The starting design was a 113-residue nanobody modelled against 50S ribosomal protein L17, where it lay across a patch of helices and loops rich in charged side chains. All structures and binding effects described here are computed estimates that experiments would have to confirm.

Target sequence: MAKLGRTKDQREALVKNQCRDLLLKEKIKTTLAKAKKTQKFCEKIVTKAKDDDQSTRRELRRHFKQETVEKAIELGQRYRDREGGYTRVLKMGPRRSDGAEIAVIELV

Starting nanobody: QVQLQESGGGLVQAGGSLRLSCAASGNIVSKYSMGWYRQAPGKEREFVAAITSYGKILYADSVKGRFTISRDNAKNTVYLQMNSLKPEDTAVYYCASGGKGYWGQGTQVTVSS

The two are predicted to dock like this:
């Protein structure tokens, strides 16, 4: 059986949507497992966004609308001299309703 | 192959001004993000200012209100006007392109008290 309620496509969409939110808001709250997956994807996006050219912008538009692509480009310039480590994950402890470990992921 | 060359650094007293220039050997200043970064002795290189390819300007909090980034597309050159300089601004200043891997060699700025 599939994991409760989600296919591979649904899991990838969740990570992409959380990455959009992280880029635009610079801080989000989610489960620890989702935060770690979102972190991996978002850091790849920021690394790619260091290249502010037409080809890169087109590739980023495959994942995100223009507002988010522009924000990613800005972050790419802000973090140009870093090699990874653009985000951090802060553990917040288990959620009372179901015990899931909650985390905050934010830009550094 | 693109080369970036910084100029305009030097020694200046606190409160003074300098204007840095970054000339590109290729026609890239209008096409890519361009930015300034600096590295003080014993510290990591840090972001100072950038202009994105679509014209948005970004500054580090430490330089807002004192530094102004601009570009002249016809001269293929990016500038950093640095006013109200402080000793803490002492660093090697590097120009970088949002194009892949292009960095200048750096220009020294020294602010004496």
């Amino acid at each position: 059986m599939a994991k409760l309620g989600r296919t591979k496509d649904q899991r990838e969409a969740l990570v992409k949507n959380q990455c959009r939110d992280l880029l635009l808001k610079e801080k989000i709250k989610t489960t620890l497992a989702k935060a770690k997956k979102t972190q991996k994807f978002c850091e790849k996006i920021v690394t790619k966004a260091k290249d502010d050219d037409q080809s890169t912008r087109r590739e980023l538009r495959r994942h995100f609308k223009q507002e988010t692509v522009e924000k990613a480009i800005e972050l790419g310039q802000r973090y140009r001299d870093r090699e990874g480590g653009y985000t951090r994950v802060l553990k917040m402890g288990p959620r009372r309703s179901d015990g899931a470990e909650i985390a905050v992921i934010e830009l550094v | 192959q693109v080369q970036l060359q910084e100029s305009g650094g030097g020694l200046v007293q606190a409160g003074g001004s300098l204007r840095l220039s970054c000339a590109a050997s290729g026609n890239i200043v209008s096409k890519y993000s361009m930015g300034w970064y600096r590295q003080a002795p014993g510290k990591e290189r840090e972001f100072v200012a950038a202009i994105t390819s679509y014209g948005k300007i970004l500054y580090a909090d430490s330089v807002k209100g004192r530094f102004t980034i601009s570009r002249d597309n016809a001269k293929n050159t990016v500038y950093l006007q640095m006013n109200s300089l402080k000793p803490e601004d002492t660093a090697v200043y590097y120009c970088a392109s949002g194009g892949k891997g292009y960095w200048g060699q750096g220009t020294q700025v020294t602010v004496s008290s």

Residues are numbered sequentially along each chain, not by an antibody scheme. All three binding loops met at the target's D52, which hydrogen-bonded with S33 in CDR1, S53 in CDR2 and the backbone of G98 in CDR3. The binder's Y54, K56 and L58 lay along the target helix bearing E70 and E74, while framework residues Y37, F47, R45 and W103 covered the target's Q77, R78, R80 and D81. This design was the first reference, the best design so far, from which variants were made and against which they were judged.

## Variant 1: Y32W, S33V

In CDR1, Y32 rested against the target's D53, and S33 touched its D52 and Q77. The binder bearing Y32W and S33V was predicted to underperform the reference by a wide margin. It could not be placed reliably on the target. Valine lacks a hydroxyl to offer D52, though the bulkier tryptophan may also have contributed.

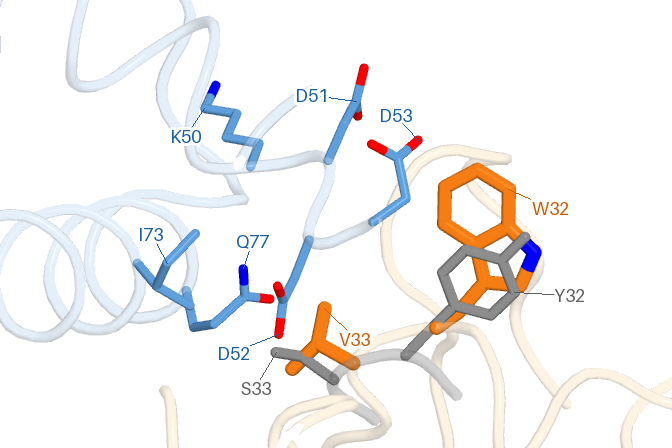
S33V and Y32W near target D52, D53 and Q77, with old side chains gray, new ones orange and target residues blue. Here and below, any dashes link polar atoms that lie close in one sampled model; a bond that most other predictions lack is treated as absent in the text.

## Variant 2: G99L, K100L

In CDR3, G99 grazed the target's D51, and K100 had no steady partner. When it came to G99L and K100L, predicted binding got much worse. No dependable pose emerged. Two leucines may have suited this polar surface poorly, or the loop may have needed glycine's flexibility.

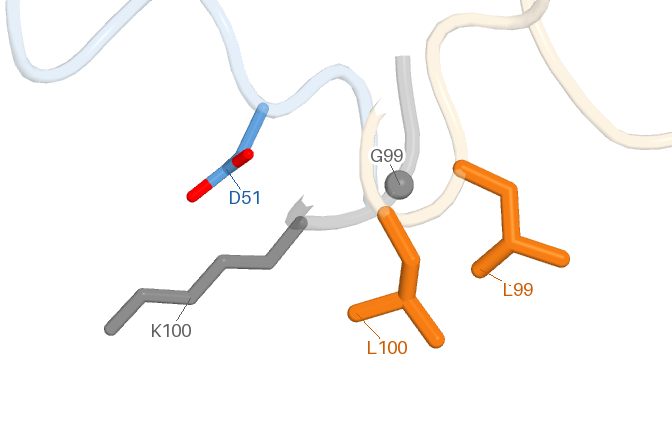
G99L and K100L near target D51.

## Variant 3: T52N, G98N

The binder's T52 brushed the target's D52, I73 and E74, while G98 bonded backbone to backbone with D52. The predicted effect of T52N and G98N was weaker binding. N52 lay against target D52, and N98 bonded to target Q77 and R80 instead of D52. The binder's S53 also lost its backbone bond to D52, suggesting that the new bonds did not repay a looser hold on that aspartate.

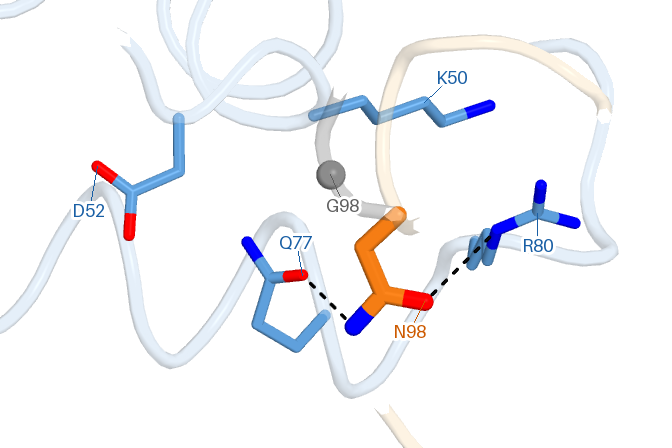
G98N with target K50, D52, Q77 and R80.

## Variant 4: S53T, Y54L, G98V

S53 and G98 both bonded to the target's D52, and Y54 spanned its R57, E70 and I73. In terms of modelled binding, these mutations were a step backward. T53 touched D52 without bonding, L54 kept only R57, and V98 hardly reached the target. The lost hydrogen bonds probably outweighed a new salt bridge from binder R45 to target D81.

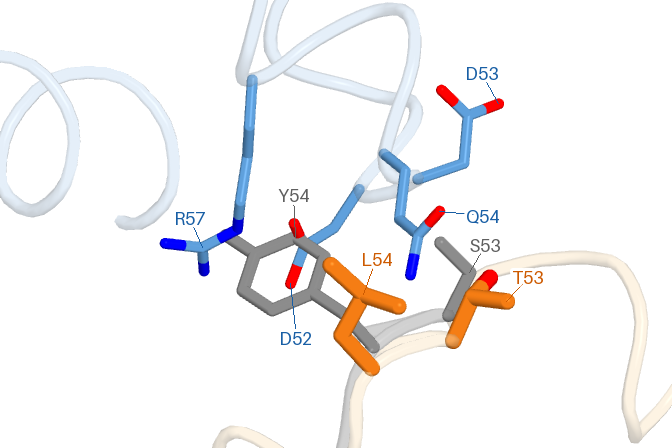
Y54L and S53T near target D52 and R57, with the old binder laid onto the new pose.

## Variant 5: T52K, K56N, L58S, S97A

K56 formed a salt bridge with the target's E74, which L58 also touched, while the binder's T52 and S97 made only glancing contacts. Basically, these four mutations pushed predicted binding sharply downward. The variant had no reliable pose, perhaps because E74 was stripped of both a charge partner and a nonpolar neighbor.

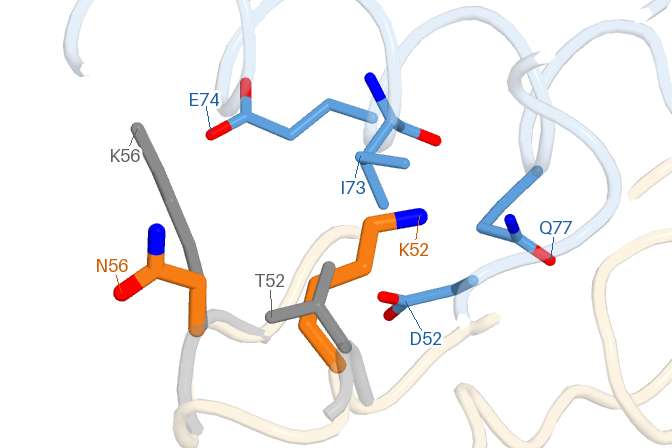
T52K and K56N near target D52 and E74, with the variant laid onto the earlier pose.

## Variant 6: Y32I, Y54R

Y32 leaned on the target's D53, while Y54 lay against its R57, E70 and I73 and bonded to the E70 backbone. The binder bearing Y32I and Y54R outperformed the reference in the predictions and replaced it.

I32 only grazed target D52. R54 lay against target E70 and, despite their like charges, R57. Elsewhere, binder R45 gained a salt bridge to target D81, and binder A50 and W103 added contacts. Arginine plausibly suited the acidic helix, but neither mutation was tested alone.

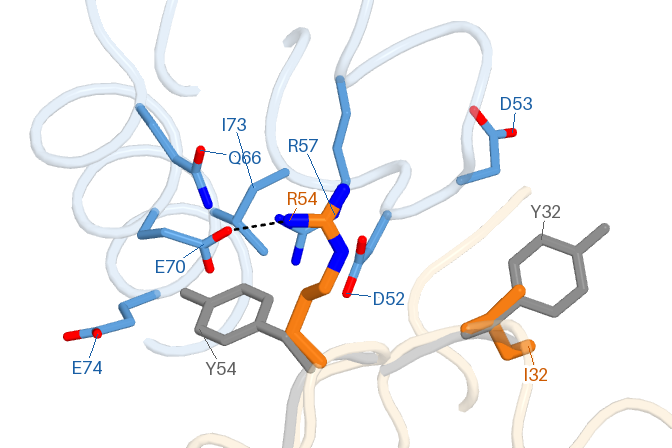
Y54R and Y32I with target D52, D53, R57, E70 and E74.

## Variant 7: I32Y, S33T, G101L

I32 skimmed the target's D52, S33 held it through backbone and side chain, and G101 in CDR3 scarcely reached target R80. With I32Y, S33T and G101L, computed binding got better. The new reference thus differed from the start by S33T, Y54R and G101L.

The pose shifted. The restored Y32 covered the target's D52, D53, Q54 and R57, T33 kept both bonds to D52, and L101 settled against target D51 and D53. The binder's K31 and S53 gained bonds to target R57 and E70, respectively, as framework Y37 and R45 gave up contacts. Fuller packing around the target's acidic loop may explain the gain.

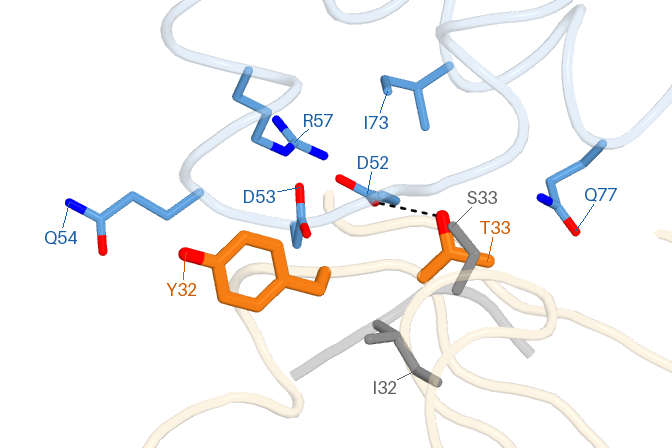
S33T and I32Y with target D52, D53, Q54, R57 and Q77.

## Variant 8: K31R, T33S, K56R, L101K

The K31 backbone bonded to target R57, T33 touched target D52 and Q77, K56 met target E74, and L101 covered target D51 and D53. The expected effect of the four mutations was much weaker binding.

R31 kept the backbone bond, and R56 and K101 formed salt bridges with E74 and D53, while S33 lost touch with Q77. These contacts hardly explain so large a drop, although exposed salt bridges often gain little over contact with water.

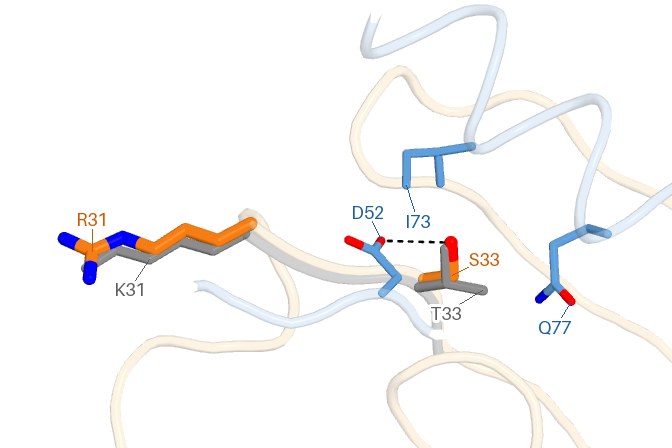
T33S and K31R with target D52, I73 and Q77.

## Variant 9: T33S, R54K, K56R, L101K

Three of those mutations recurred, now with R54K, at a position that rested on the target's E70. In terms of predicted binding, this was a large step backward. K54 still touched E70 and both salt bridges reappeared, but S33 again missed target Q77 and K101 lacked leucine's packing. The repeated loss cast suspicion on the shared mutations without singling one out.

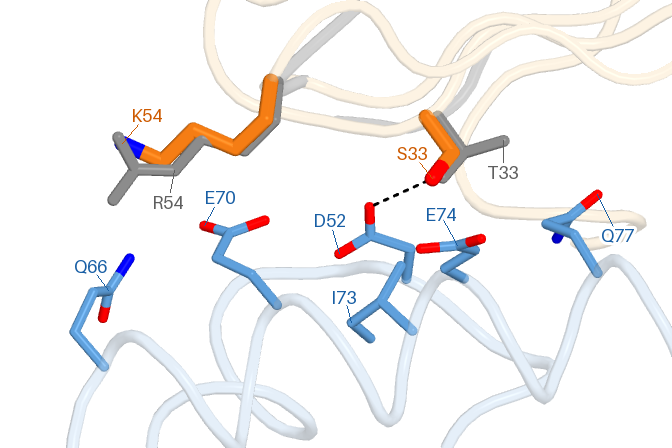
T33S and R54K with target D52, E70, E74 and Q77.

## Variant 10: Y32M, S53R, L58I, G98Y

Y32 and G98 engaged the target around D52, S53 bonded to its R57 and E70, and L58 now lay on its Q77 and R78. Together, these mutations pushed modelled binding far downward. No trustworthy pose remained. Large side chains replacing serine and glycine may have crowded the interface.

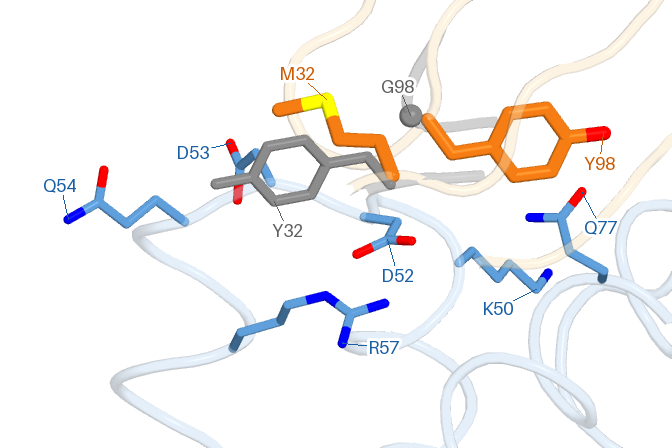
G98Y and Y32M near target D52, D53 and R57, with the variant laid onto the earlier pose.

## Variant 11: T33W, G98P, G99D, L101M

T33, G98 and L101 held the target's acidic loop, while G99 brushed its K50 and Q77. The binder bearing these four mutations was predicted to fall far short of the reference. Its placement was uncertain. Tryptophan lacks threonine's hydroxyl and proline has no backbone NH, so bonds to target D52 may have been lost.

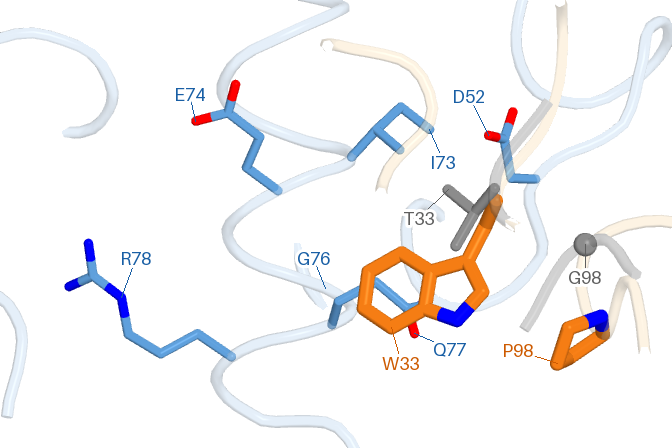
T33W and G98P near target D52 and Q77, with the variant laid onto the earlier pose.

## Variant 12: Y32H, K56R, L101E

Y32 and L101 both touched the target's D53, and K56 touched its E74. When it came to Y32H, K56R and L101E, predicted binding got much worse. There was no reliable pose to inspect, but a glutamate beside target D51 and D53 could have been repelled.

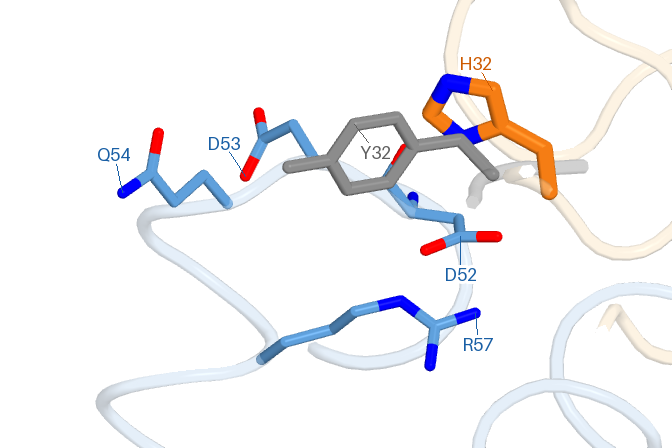
Y32H with target D52, D53, Q54 and R57.

## Variant 13: S53I, G98E

S53 hydrogen-bonded to the target's R57 and E70, and G98 to its D52 backbone. The computed effect of S53I and G98E was far weaker binding. No convincing complex emerged. Isoleucine cannot make serine's side-chain bonds, and glutamate probably brought unwelcome bulk and charge to the acidic loop.

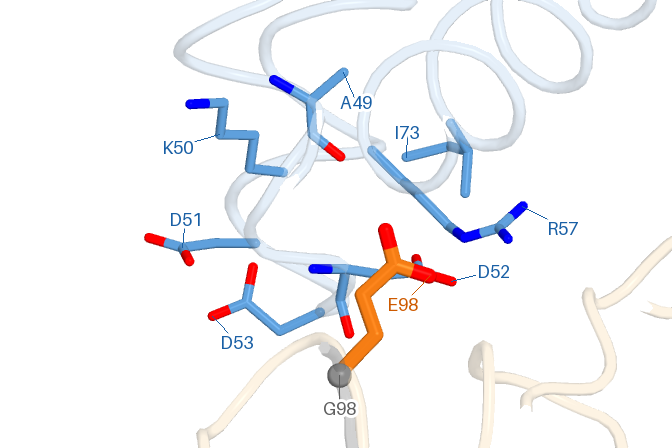
G98E near target K50, D51, D52 and D53, with the variant laid onto the earlier pose.

## Variant 14: Y32N, T33D, R54H, L101P

Y32, T33 and L101 surrounded the target's acidic loop, and R54 met its E70. For predicted binding, these mutations were a major setback. The pose was unresolved. An aspartate facing target D52, reduced packing and less positive charge near E70 could all have contributed.

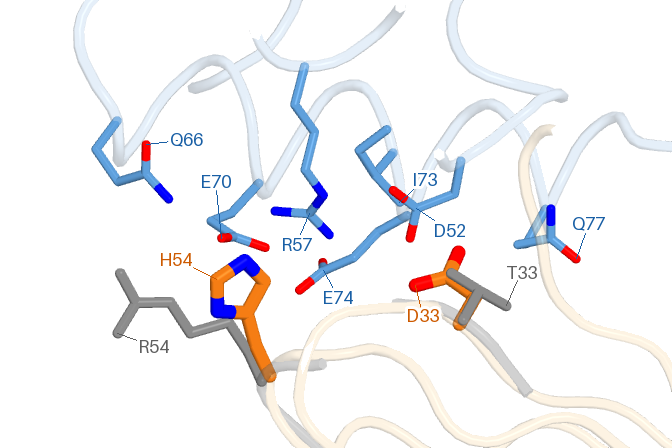
T33D and R54H near target D52 and E70, with the variant laid onto the earlier pose.

## Variant 15: S53Y, G98S, L101F

S53 linked the target's R57 and E70, while G98 and L101 held its acidic loop. Basically, enlarging all three pushed expected binding steeply downward.

The binder shifted. Y53 occupied the target patch from D52 to R57, where binder Y32 lost contacts, and K31 lost its bond to target R57. S98 bonded to the D52 backbone, but F101 left the acidic loop and made a backbone bond to target R80. The added bulk may have forced a less favorable fit.

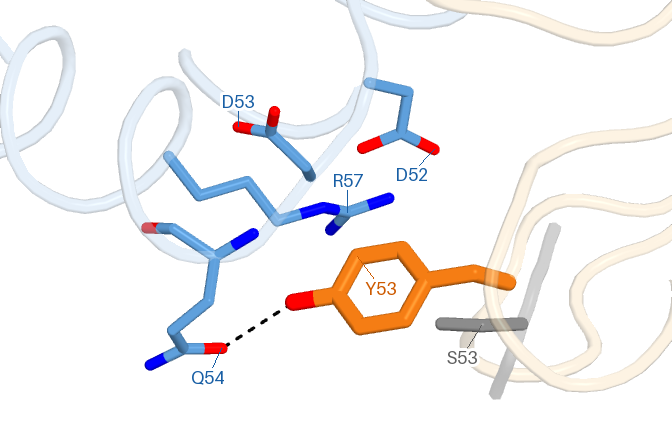
S53Y near target D52, D53, Q54 and R57, with the old binder laid onto the new pose.

## Variant 16: K31Q, T52S, K56M, K100R

The K31 backbone bonded to target R57. Binder T52 grazed target E74, K56 lay against it, and K100 now formed a salt bridge with target D81. The binder bearing these four mutations was predicted to outperform the reference, and all were kept.

Q31 retained the backbone bond, S52 gained a hydrogen bond to E74, and M56 touched E74 without needing a charge. R100 kept the salt bridge and added a bond to the backbone of target R80. The gain plausibly came from adding two hydrogen bonds while leaving the hold on target D52 intact.

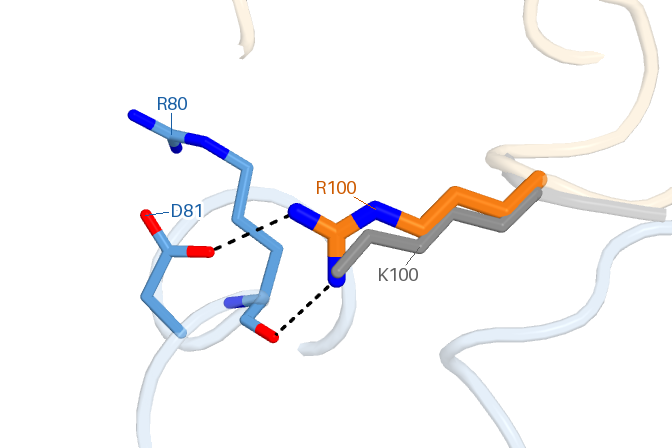
K100R with target R80 and D81.

## The resulting design

Variant 16 was the best overall, with a confidently modelled interface and predicted binding far better than the start. It carried K31Q, S33T, T52S, Y54R, K56M, K100R and G101L.

Final nanobody: QVQLQESGGGLVQAGGSLRLSCAASGNIVSQYTMGWYRQAPGKEREFVAAISSRGMILYADSVKGRFTISRDNAKNTVYLQMNSLKPEDTAVYYCASGGRLYWGQGTQVTVSS

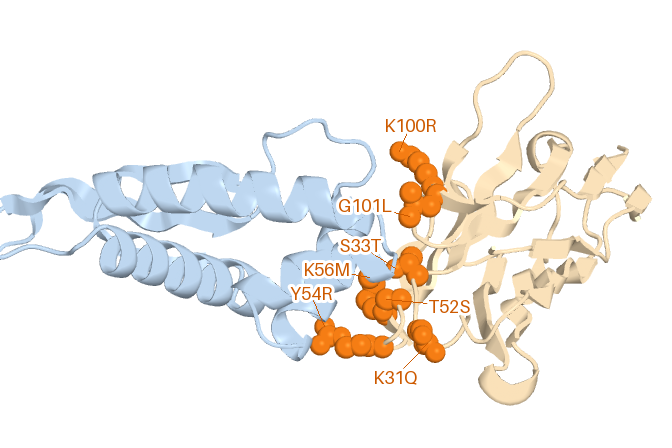
The whole final complex, with the target pale blue, the binder pale orange and side chains that differ from the start as orange spheres.

Because mutations always came in groups, preferences at single positions remain inferences. Above all, the predictions favored enclosing the target's D51 to D53 loop, with hydrogen bonds from the binder's T33 and G98 and packing from an aromatic Y32 and an aliphatic L101. Along the target's E70 and E74, they favored small hydroxyl residues at binder positions 52 and 53, an arginine at 54, which ended in a salt bridge with E74, and a long side chain at 56 that could be neutral. Binder R100 secured the edge at target R80 and D81.

The predictions disfavored every variant that replaced the binder's G98, enlarged S53, or exchanged T33 or L101 once they were in place. They also went against variants that put acidic side chains near the acidic loop or traded packing for extra salt bridges. Even on this highly charged target, close fit and preserved hydrogen bonds appeared to matter more than added charge pairs.